# Nanobody substitutions against a nuclear transport factor 2 family protein

The target is a nuclear transport factor 2 family protein from an unclassified Flavobacterium.

Target sequence: MNIKNKQLIKDVFTQVVESTVVDEKIIADFFHPKYQQNVDGVQLDYSGFIQHMKAQKGIISNITVNFRNIVAEDELVFTNHDVIVTKNDGTIIKIHVLGEFRIAEGKIISCDELTRLEQGAPEDHNIGSMTE

Starting nanobody, numbered sequentially: QVQLQESGGGLVQAGGSLRLSCAASGRTSDIGTMGWFRQAPGKEREFVAAVFWIDGDAYYADSVKGRFTISRDNAKNTVFLQMNSLKPEDTAVYYCAGLPPLFLSLRRSYFLYWGKGTQVTVSS

Predicted starting complex, target first:
Amino acid sequence: MNIKNKQLIKDVFTQVVESTVVDEKIIADFFHPKYQQNVDGVQLDYSGFIQHMKAQKGIISNITVNFRNIVAEDELVFTNHDVIVTKNDGTIIKIHVLGEFRIAEGKIISCDELTRLEQGAPEDHNIGSMTE
Amino acid sequence: QVQLQESGGGLVQAGGSLRLSCAASGRTSDIGTMGWFRQAPGKEREFVAAVFWIDGDAYYADSVKGRFTISRDNAKNTVFLQMNSLKPEDTAVYYCAGLPPLFLSLRRSYFLYWGKGTQVTVSS
């Protein structure tokens, strides 16, 4: 269970989050139809999640996710990860995320994230280059 | 690239109303959310309200729920803040702020674009 659930979360980050396109068939393979998302108090359901991803991916050229830690117990998977985004205009943005994912029926049914916008390029984490 | 211009501030009696507007210009495709923050003298700038472009969902600080309404005019890249039942503690400089479509978070640090602010003064 724990190894399978961790792998499911790793696969969703590779196949959905790091993808530059929104493939609704792939998303339906990973996300439960009753999916609910909370990011820093902003709440979306399944259709809202799809709409928001389309808007995001329209302005980005690349997303990379690096896990610092990933742990699982029963239906829950917790992540500590970095997201590095390159916008179409060349801007590089780094976000540090703590995430809680709940799995039901082999699919992600909820996500609760706390995020922090970082400064600087990924290779130079101790020197800030982005303005908050 | 993106410029935000507020208008509609002023002096009003407690219990009164004001309507703020904010027009965005420039590369407005880099705006996914617009909203308002406010800063009273000696205090930190705090979130007031925001509206998401894509679905029109609005979010409010607890201190203004039921009194303030944020709305949008996508054709003109403009947001409005209708402020009713104003109290002396609503006195502040109100800042229009813009958030790229990339972010869902309404934390102040995610807002990249800021107006110069408009003063709202509520007398008792």

Every structure and binding effect described here is predicted by computation rather than measured.

## Round 1: p.Leu104Ile

What happens when the binder's CDR3 takes p.Leu104Ile?

Predicted affinity is higher, and this design becomes the reference for comparison. Both side chains rest against target Leu44 and His52, but isoleucine trades target Val39 for Val42. Its branching may suit this largely nonpolar patch, even though binder Tyr110 loses a hydrogen bond to the target's Leu117 backbone.

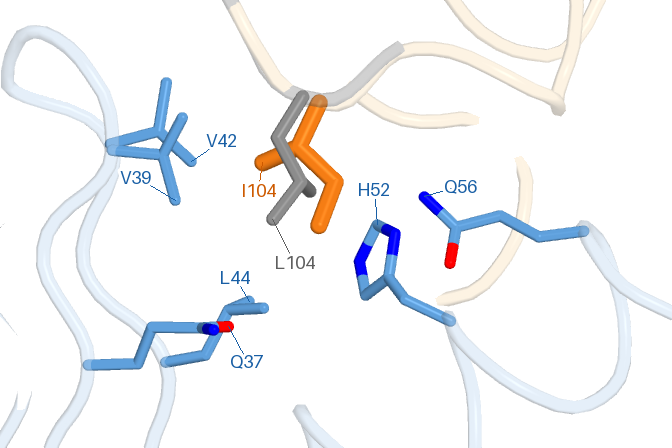
The p.Leu104Ile site, with the old side chain gray, the new one orange, and target residues including Val39, Val42, Leu44 and His52 blue. Each close-up shows one of several predicted models, with close polar atoms joined by dashes; some don't hold up in repeat predictions, and the text doesn't count them.

## Round 2: p.Asp30Gln, p.Ile54Ser, p.Tyr59His

How do p.Asp30Gln in CDR1 and p.Ile54Ser and p.Tyr59His in CDR2 fare together?

They give far lower predicted affinity, so the reference stays. The pose shifts, and residue 30's salt bridge to target Lys87 becomes a hydrogen bond. Binder Ile54 lay against target Gln51 and His52, whereas serine only grazes Gln51. Binder Tyr59 met target Val42 and hydrogen-bonded to the Gln43 backbone, whereas histidine just brushes Val42. Any of these losses could contribute.

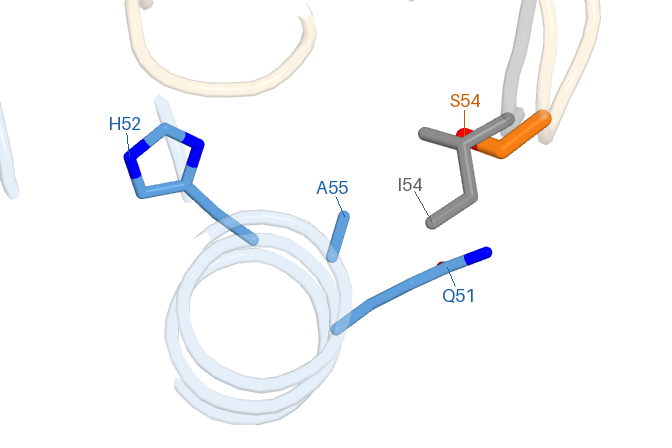
The p.Ile54Ser site beside target Gln51, His52 and Ala55.

## Round 3: p.Phe52Tyr, p.Tyr59Gly, p.Phe111Met

What follows from combining p.Phe52Tyr, p.Tyr59Gly and p.Phe111Met?

Predicted affinity is much lower, and the variant cannot be placed reliably. In the reference, binder Phe52 and Tyr59 both lean on target Val42, while binder Phe111 has no steady partner. Removing the side chain at 59 is a plausible cause, but its effect is not isolated.

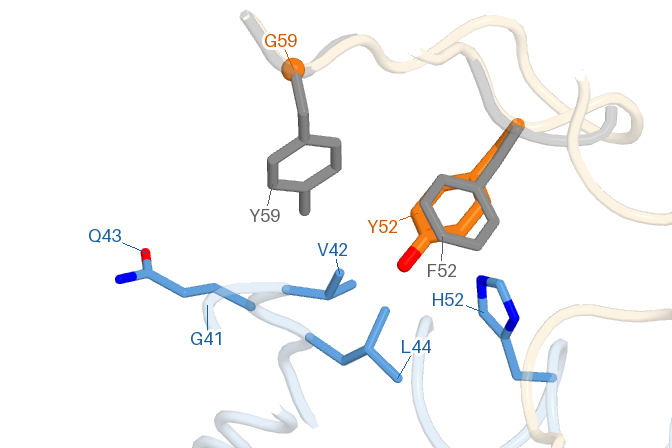
The p.Phe52Tyr and p.Tyr59Gly sites, laid onto the earlier pose, near target Val42, Gln43 and His52.

## Round 4: p.Ile54Asn, p.Tyr110Thr

How does the binder respond to p.Ile54Asn with p.Tyr110Thr?

Its predicted affinity drops sharply, leaving no trustworthy pose. The reference's Tyr110, in CDR3, hydrogen-bonds to target Thr115 and covers target Leu117. Threonine is probably too short to do the same, though the polar asparagine at 54 may also cost packing.

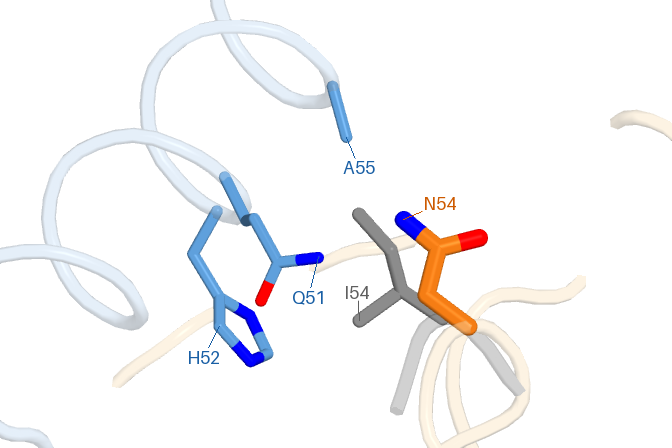
The p.Ile54Asn site, overlaid on the earlier pose, with target Gln51, His52 and Ala55.

## Round 5: p.Ile104Tyr

What does p.Ile104Tyr do on its own?

The result is far lower predicted affinity, without a dependable pose. Isoleucine sits among target Val42, Leu44 and His52, a site that seems to prefer a compact aliphatic group to a large ring bearing a hydroxyl.

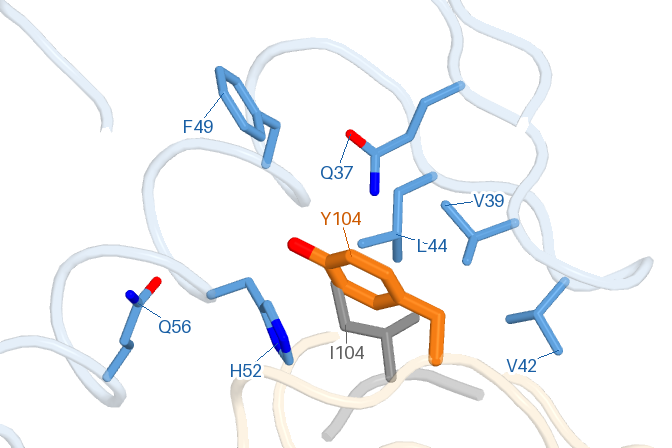
The p.Ile104Tyr site among target Val39, Val42, Leu44 and His52.

## Round 6: p.Leu102Ala, p.Tyr110Asp

Where do p.Leu102Ala and p.Tyr110Asp, both in CDR3, leave the design?

Predicted affinity ends up much lower, and the placement is uncertain. Binder Leu102 had nestled against target Ile60, Val85 and Ile93, which alanine would struggle to reach. Aspartate, meanwhile, replaces the ring beside target Leu117 with a charge. Either could explain the loss.

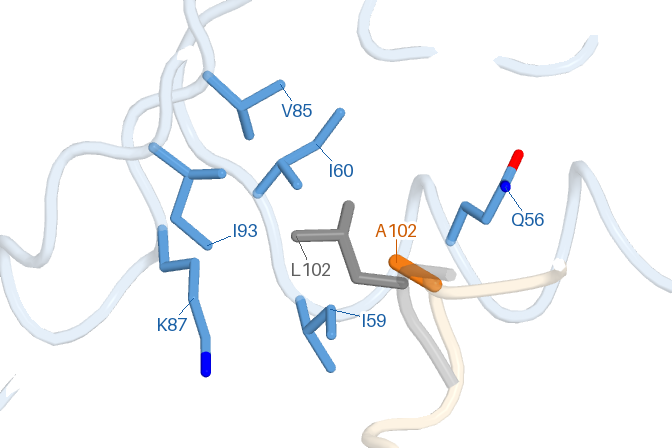
The p.Leu102Ala site, superimposed on the earlier pose, facing target Ile60, Val85 and Ile93.

## Round 7: p.Ile54Val

What is the effect of p.Ile54Val?

Predicted affinity is about the same, and the reference keeps isoleucine. Valine preserves the packing against target Gln51 and His52, suggesting that the extra carbon is dispensable.

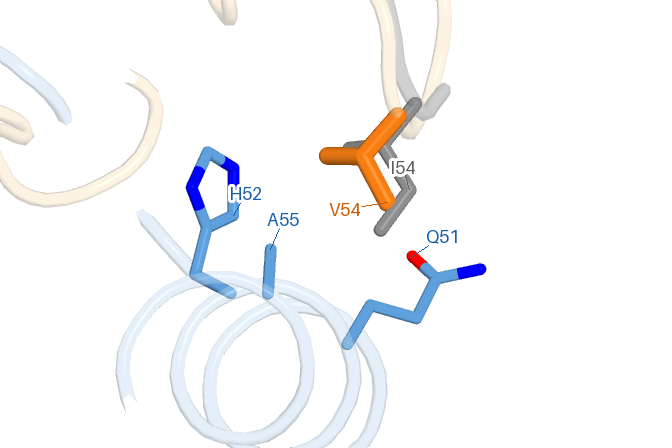
The p.Ile54Val site next to target Gln51, His52 and Ala55.

## Round 8: p.Ser105Ile

How does p.Ser105Ile in CDR3 turn out?

It lowers predicted affinity greatly, and no reliable pose emerges. Serine tucks against target Asp40 and hydrogen-bonds to it. Isoleucine lacks the hydroxyl and would probably crowd the carboxylate with nonpolar bulk.

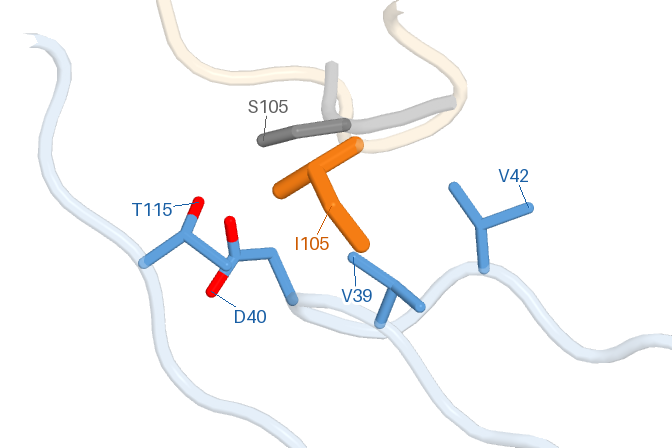
The p.Ser105Ile site, laid onto the earlier pose, near target Asp40 and Thr115.

## Round 9: p.Ser109Gly, p.Leu112Phe

What comes of pairing p.Ser109Gly with p.Leu112Phe in CDR3?

Higher predicted affinity makes this the new reference. Leucine had no steady target contact, whereas phenylalanine lies across target Leu117, Gly120, Ala121 and Pro122. Residue 109 only skims the target either way. Binder Tyr110 also regains its bond to the target backbone, and binder Ile54 gains a backbone hydrogen bond to target Gln51. The added ring is the likelier contributor, but neither substitution is tested alone.

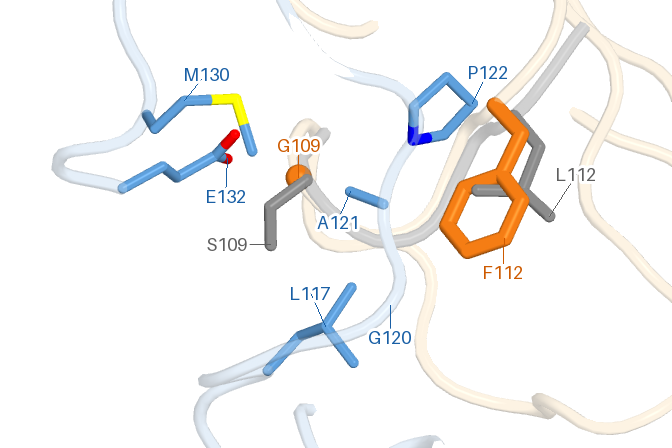
The p.Leu112Phe and p.Ser109Gly sites with target Leu117, Gly120, Ala121 and Pro122.

## Round 10: p.Ile104Thr, p.Phe112Asp

How do p.Ile104Thr and p.Phe112Asp compare with this reference?

Predicted affinity is far lower. Threonine still touches target His52, but aspartate gives up the ring's whole patch and merely grazes target Lys87. The pose shifts, and binder Arg27 and Asp30 lose their salt bridges to target Asp89 and Lys87. Polarity appears costly at one or both substituted positions.

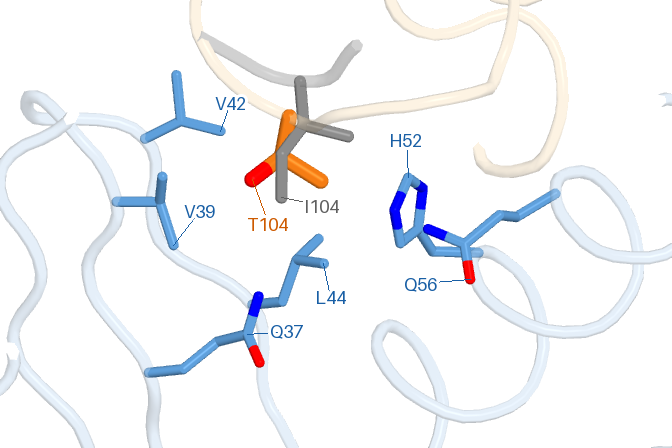
The p.Ile104Thr site amid target Val39, Val42, Leu44 and His52.

## Round 11: p.Tyr110Ala

What happens with p.Tyr110Ala alone?

Much lower predicted affinity follows, with no convincing pose. Alanine can neither cover target Leu117 nor replace tyrosine's hydrogen bonds to target Thr115 and the Leu117 backbone. This side chain evidently matters, whether through packing or bonding.

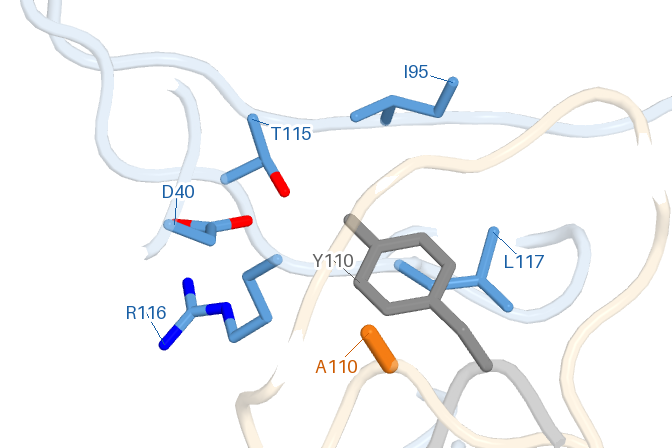
The p.Tyr110Ala site opposite target Thr115, Arg116 and Leu117.

## Round 12: p.Ile54Thr, p.Tyr59Arg, p.Tyr110Phe

What is the net effect of p.Ile54Thr, p.Tyr59Arg and p.Tyr110Phe?

Predicted affinity is roughly unchanged, and the reference stands. Threonine only brushes target Gln51, while arginine keeps the bond to the target's Gln43 backbone. Phenylalanine loses tyrosine's hydrogen bonds but lies along target Thr115, Arg116 and Leu117. The ring at 110 thus seems more important than the hydroxyl, although the substitutions could offset one another.

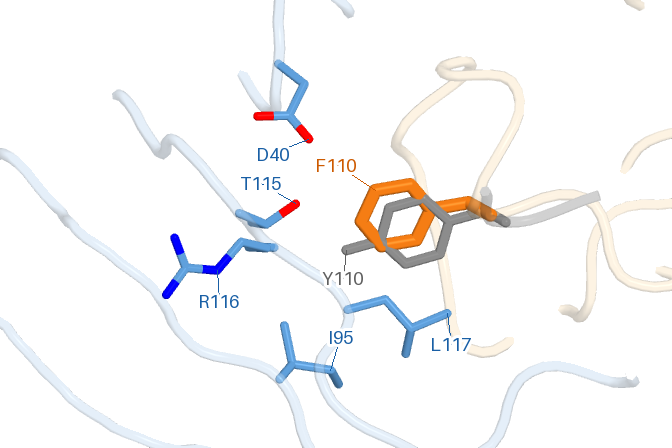
The p.Tyr110Phe site alongside target Thr115, Arg116 and Leu117.

## Round 13: p.Leu102Ile

How does the design fare with p.Leu102Ile?

Its predicted affinity holds about level, so leucine stays. Isoleucine keeps the backbone hydrogen bond to target Gln56 and the contacts with target Val85 and Ile93, exchanging target Lys87 for Ile60. Either isomer appears to fill this site.

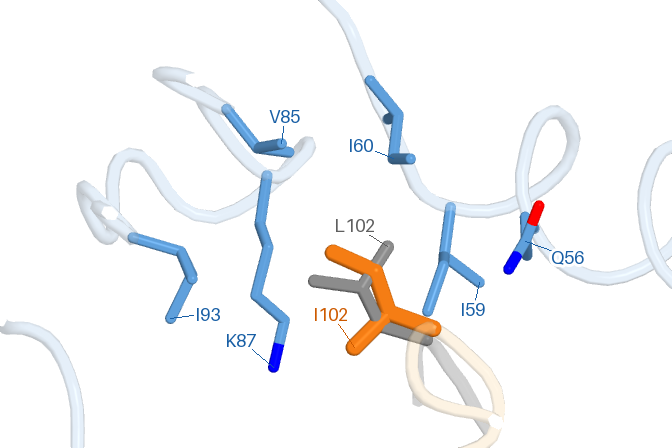
The p.Leu102Ile site with target Gln56, Ile60, Val85 and Ile93.

## Round 14: p.Ile54Leu, p.Ile104Tyr

What results when p.Ile54Leu accompanies p.Ile104Tyr?

Predicted affinity is lower. Leucine keeps contact with target Gln51 but loses His52. Tyrosine this time settles among target Val39, Val42, Leu44 and His52 and hydrogen-bonds to target Gln56, while binder Leu102 loses its own bond to Gln56 and its contact with target Ile93. The ring can apparently fit, perhaps at its neighbors' expense.

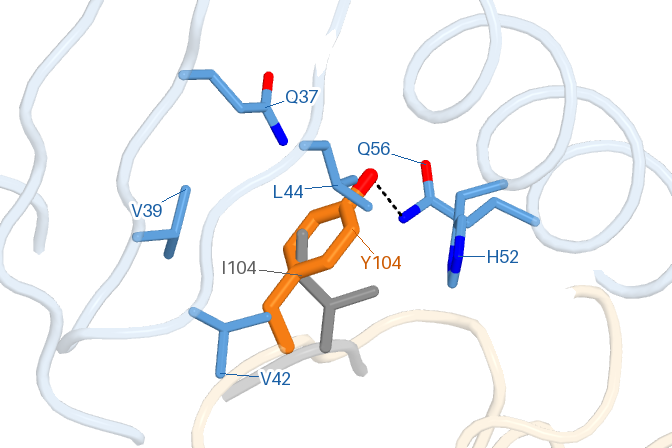
The p.Ile104Tyr site near target Val39, Leu44, His52 and Gln56.

## Round 15: p.Trp53Leu, p.Ile54Val, p.Leu99Ala

What do p.Trp53Leu, p.Ile54Val and p.Leu99Ala do together?

Predicted affinity comes out higher, and all three enter the reference. Valine adds contact with target Ala55 but loses the backbone bond to target Gln51, and binder Ile104 gains target Val42 and Leu44. Positions 53 in CDR2 and 99 in CDR3 have no steady target contact before or after, and valine alone was neutral earlier. The loops may settle differently, but the contacts do not identify the cause.

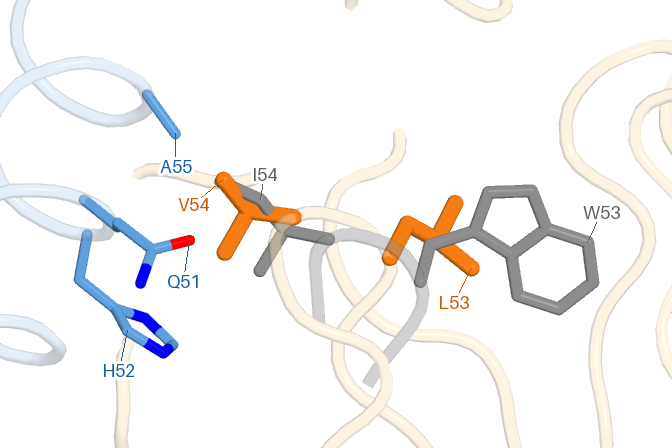
The p.Ile54Val and p.Trp53Leu sites by target Gln51, His52 and Ala55.

## The resulting design

The best design carries p.Trp53Leu, p.Ile54Val, p.Leu99Ala, p.Leu104Ile, p.Ser109Gly and p.Leu112Phe. Its predicted affinity is far higher than the starting nanobody's, and its interface is modelled with confidence.

Final sequence: QVQLQESGGGLVQAGGSLRLSCAASGRTSDIGTMGWFRQAPGKEREFVAAVFLVDGDAYYADSVKGRFTISRDNAKNTVFLQMNSLKPEDTAVYYCAGAPPLFISLRRGYFFYWGKGTQVTVSS

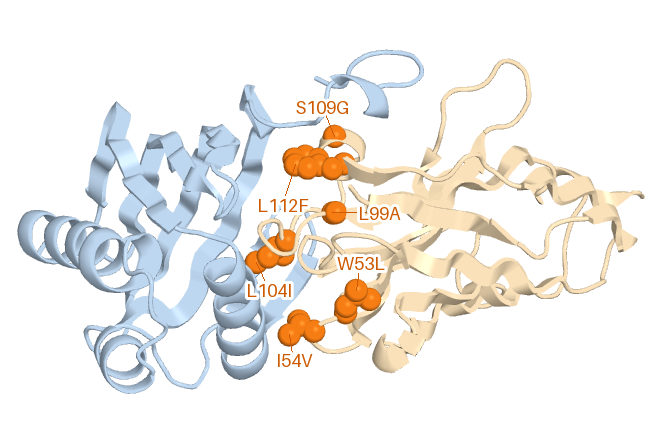
The whole final complex, with the target pale blue, the binder pale orange and side chains that differ from the start as orange spheres.

## What this target wants from a binder

CDR3 carries most of the modelled interface. The predictions favor leucine or isoleucine at binder position 102, isoleucine at 104, a small hydrogen-bonding serine at 105, and aromatic rings at 110 and probably 112, around target Leu117. Binder Phe103 adds nonpolar packing and binder Arg107 pairs with target Asp40, though neither is varied.

Outside CDR3, the favored designs keep valine or isoleucine at 54, Phe52 against target Val42, a residue at 59 that reaches the target's Gln43 backbone, and the salt bridges of binder Arg27 and Asp30. Much of this evidence comes from combined substitutions.

The predictions argue against tyrosine at 104, nonpolar bulk at 105 and short side chains at 110, and, less certainly, against alanine at 102, threonine at 104 and a negative charge at 112.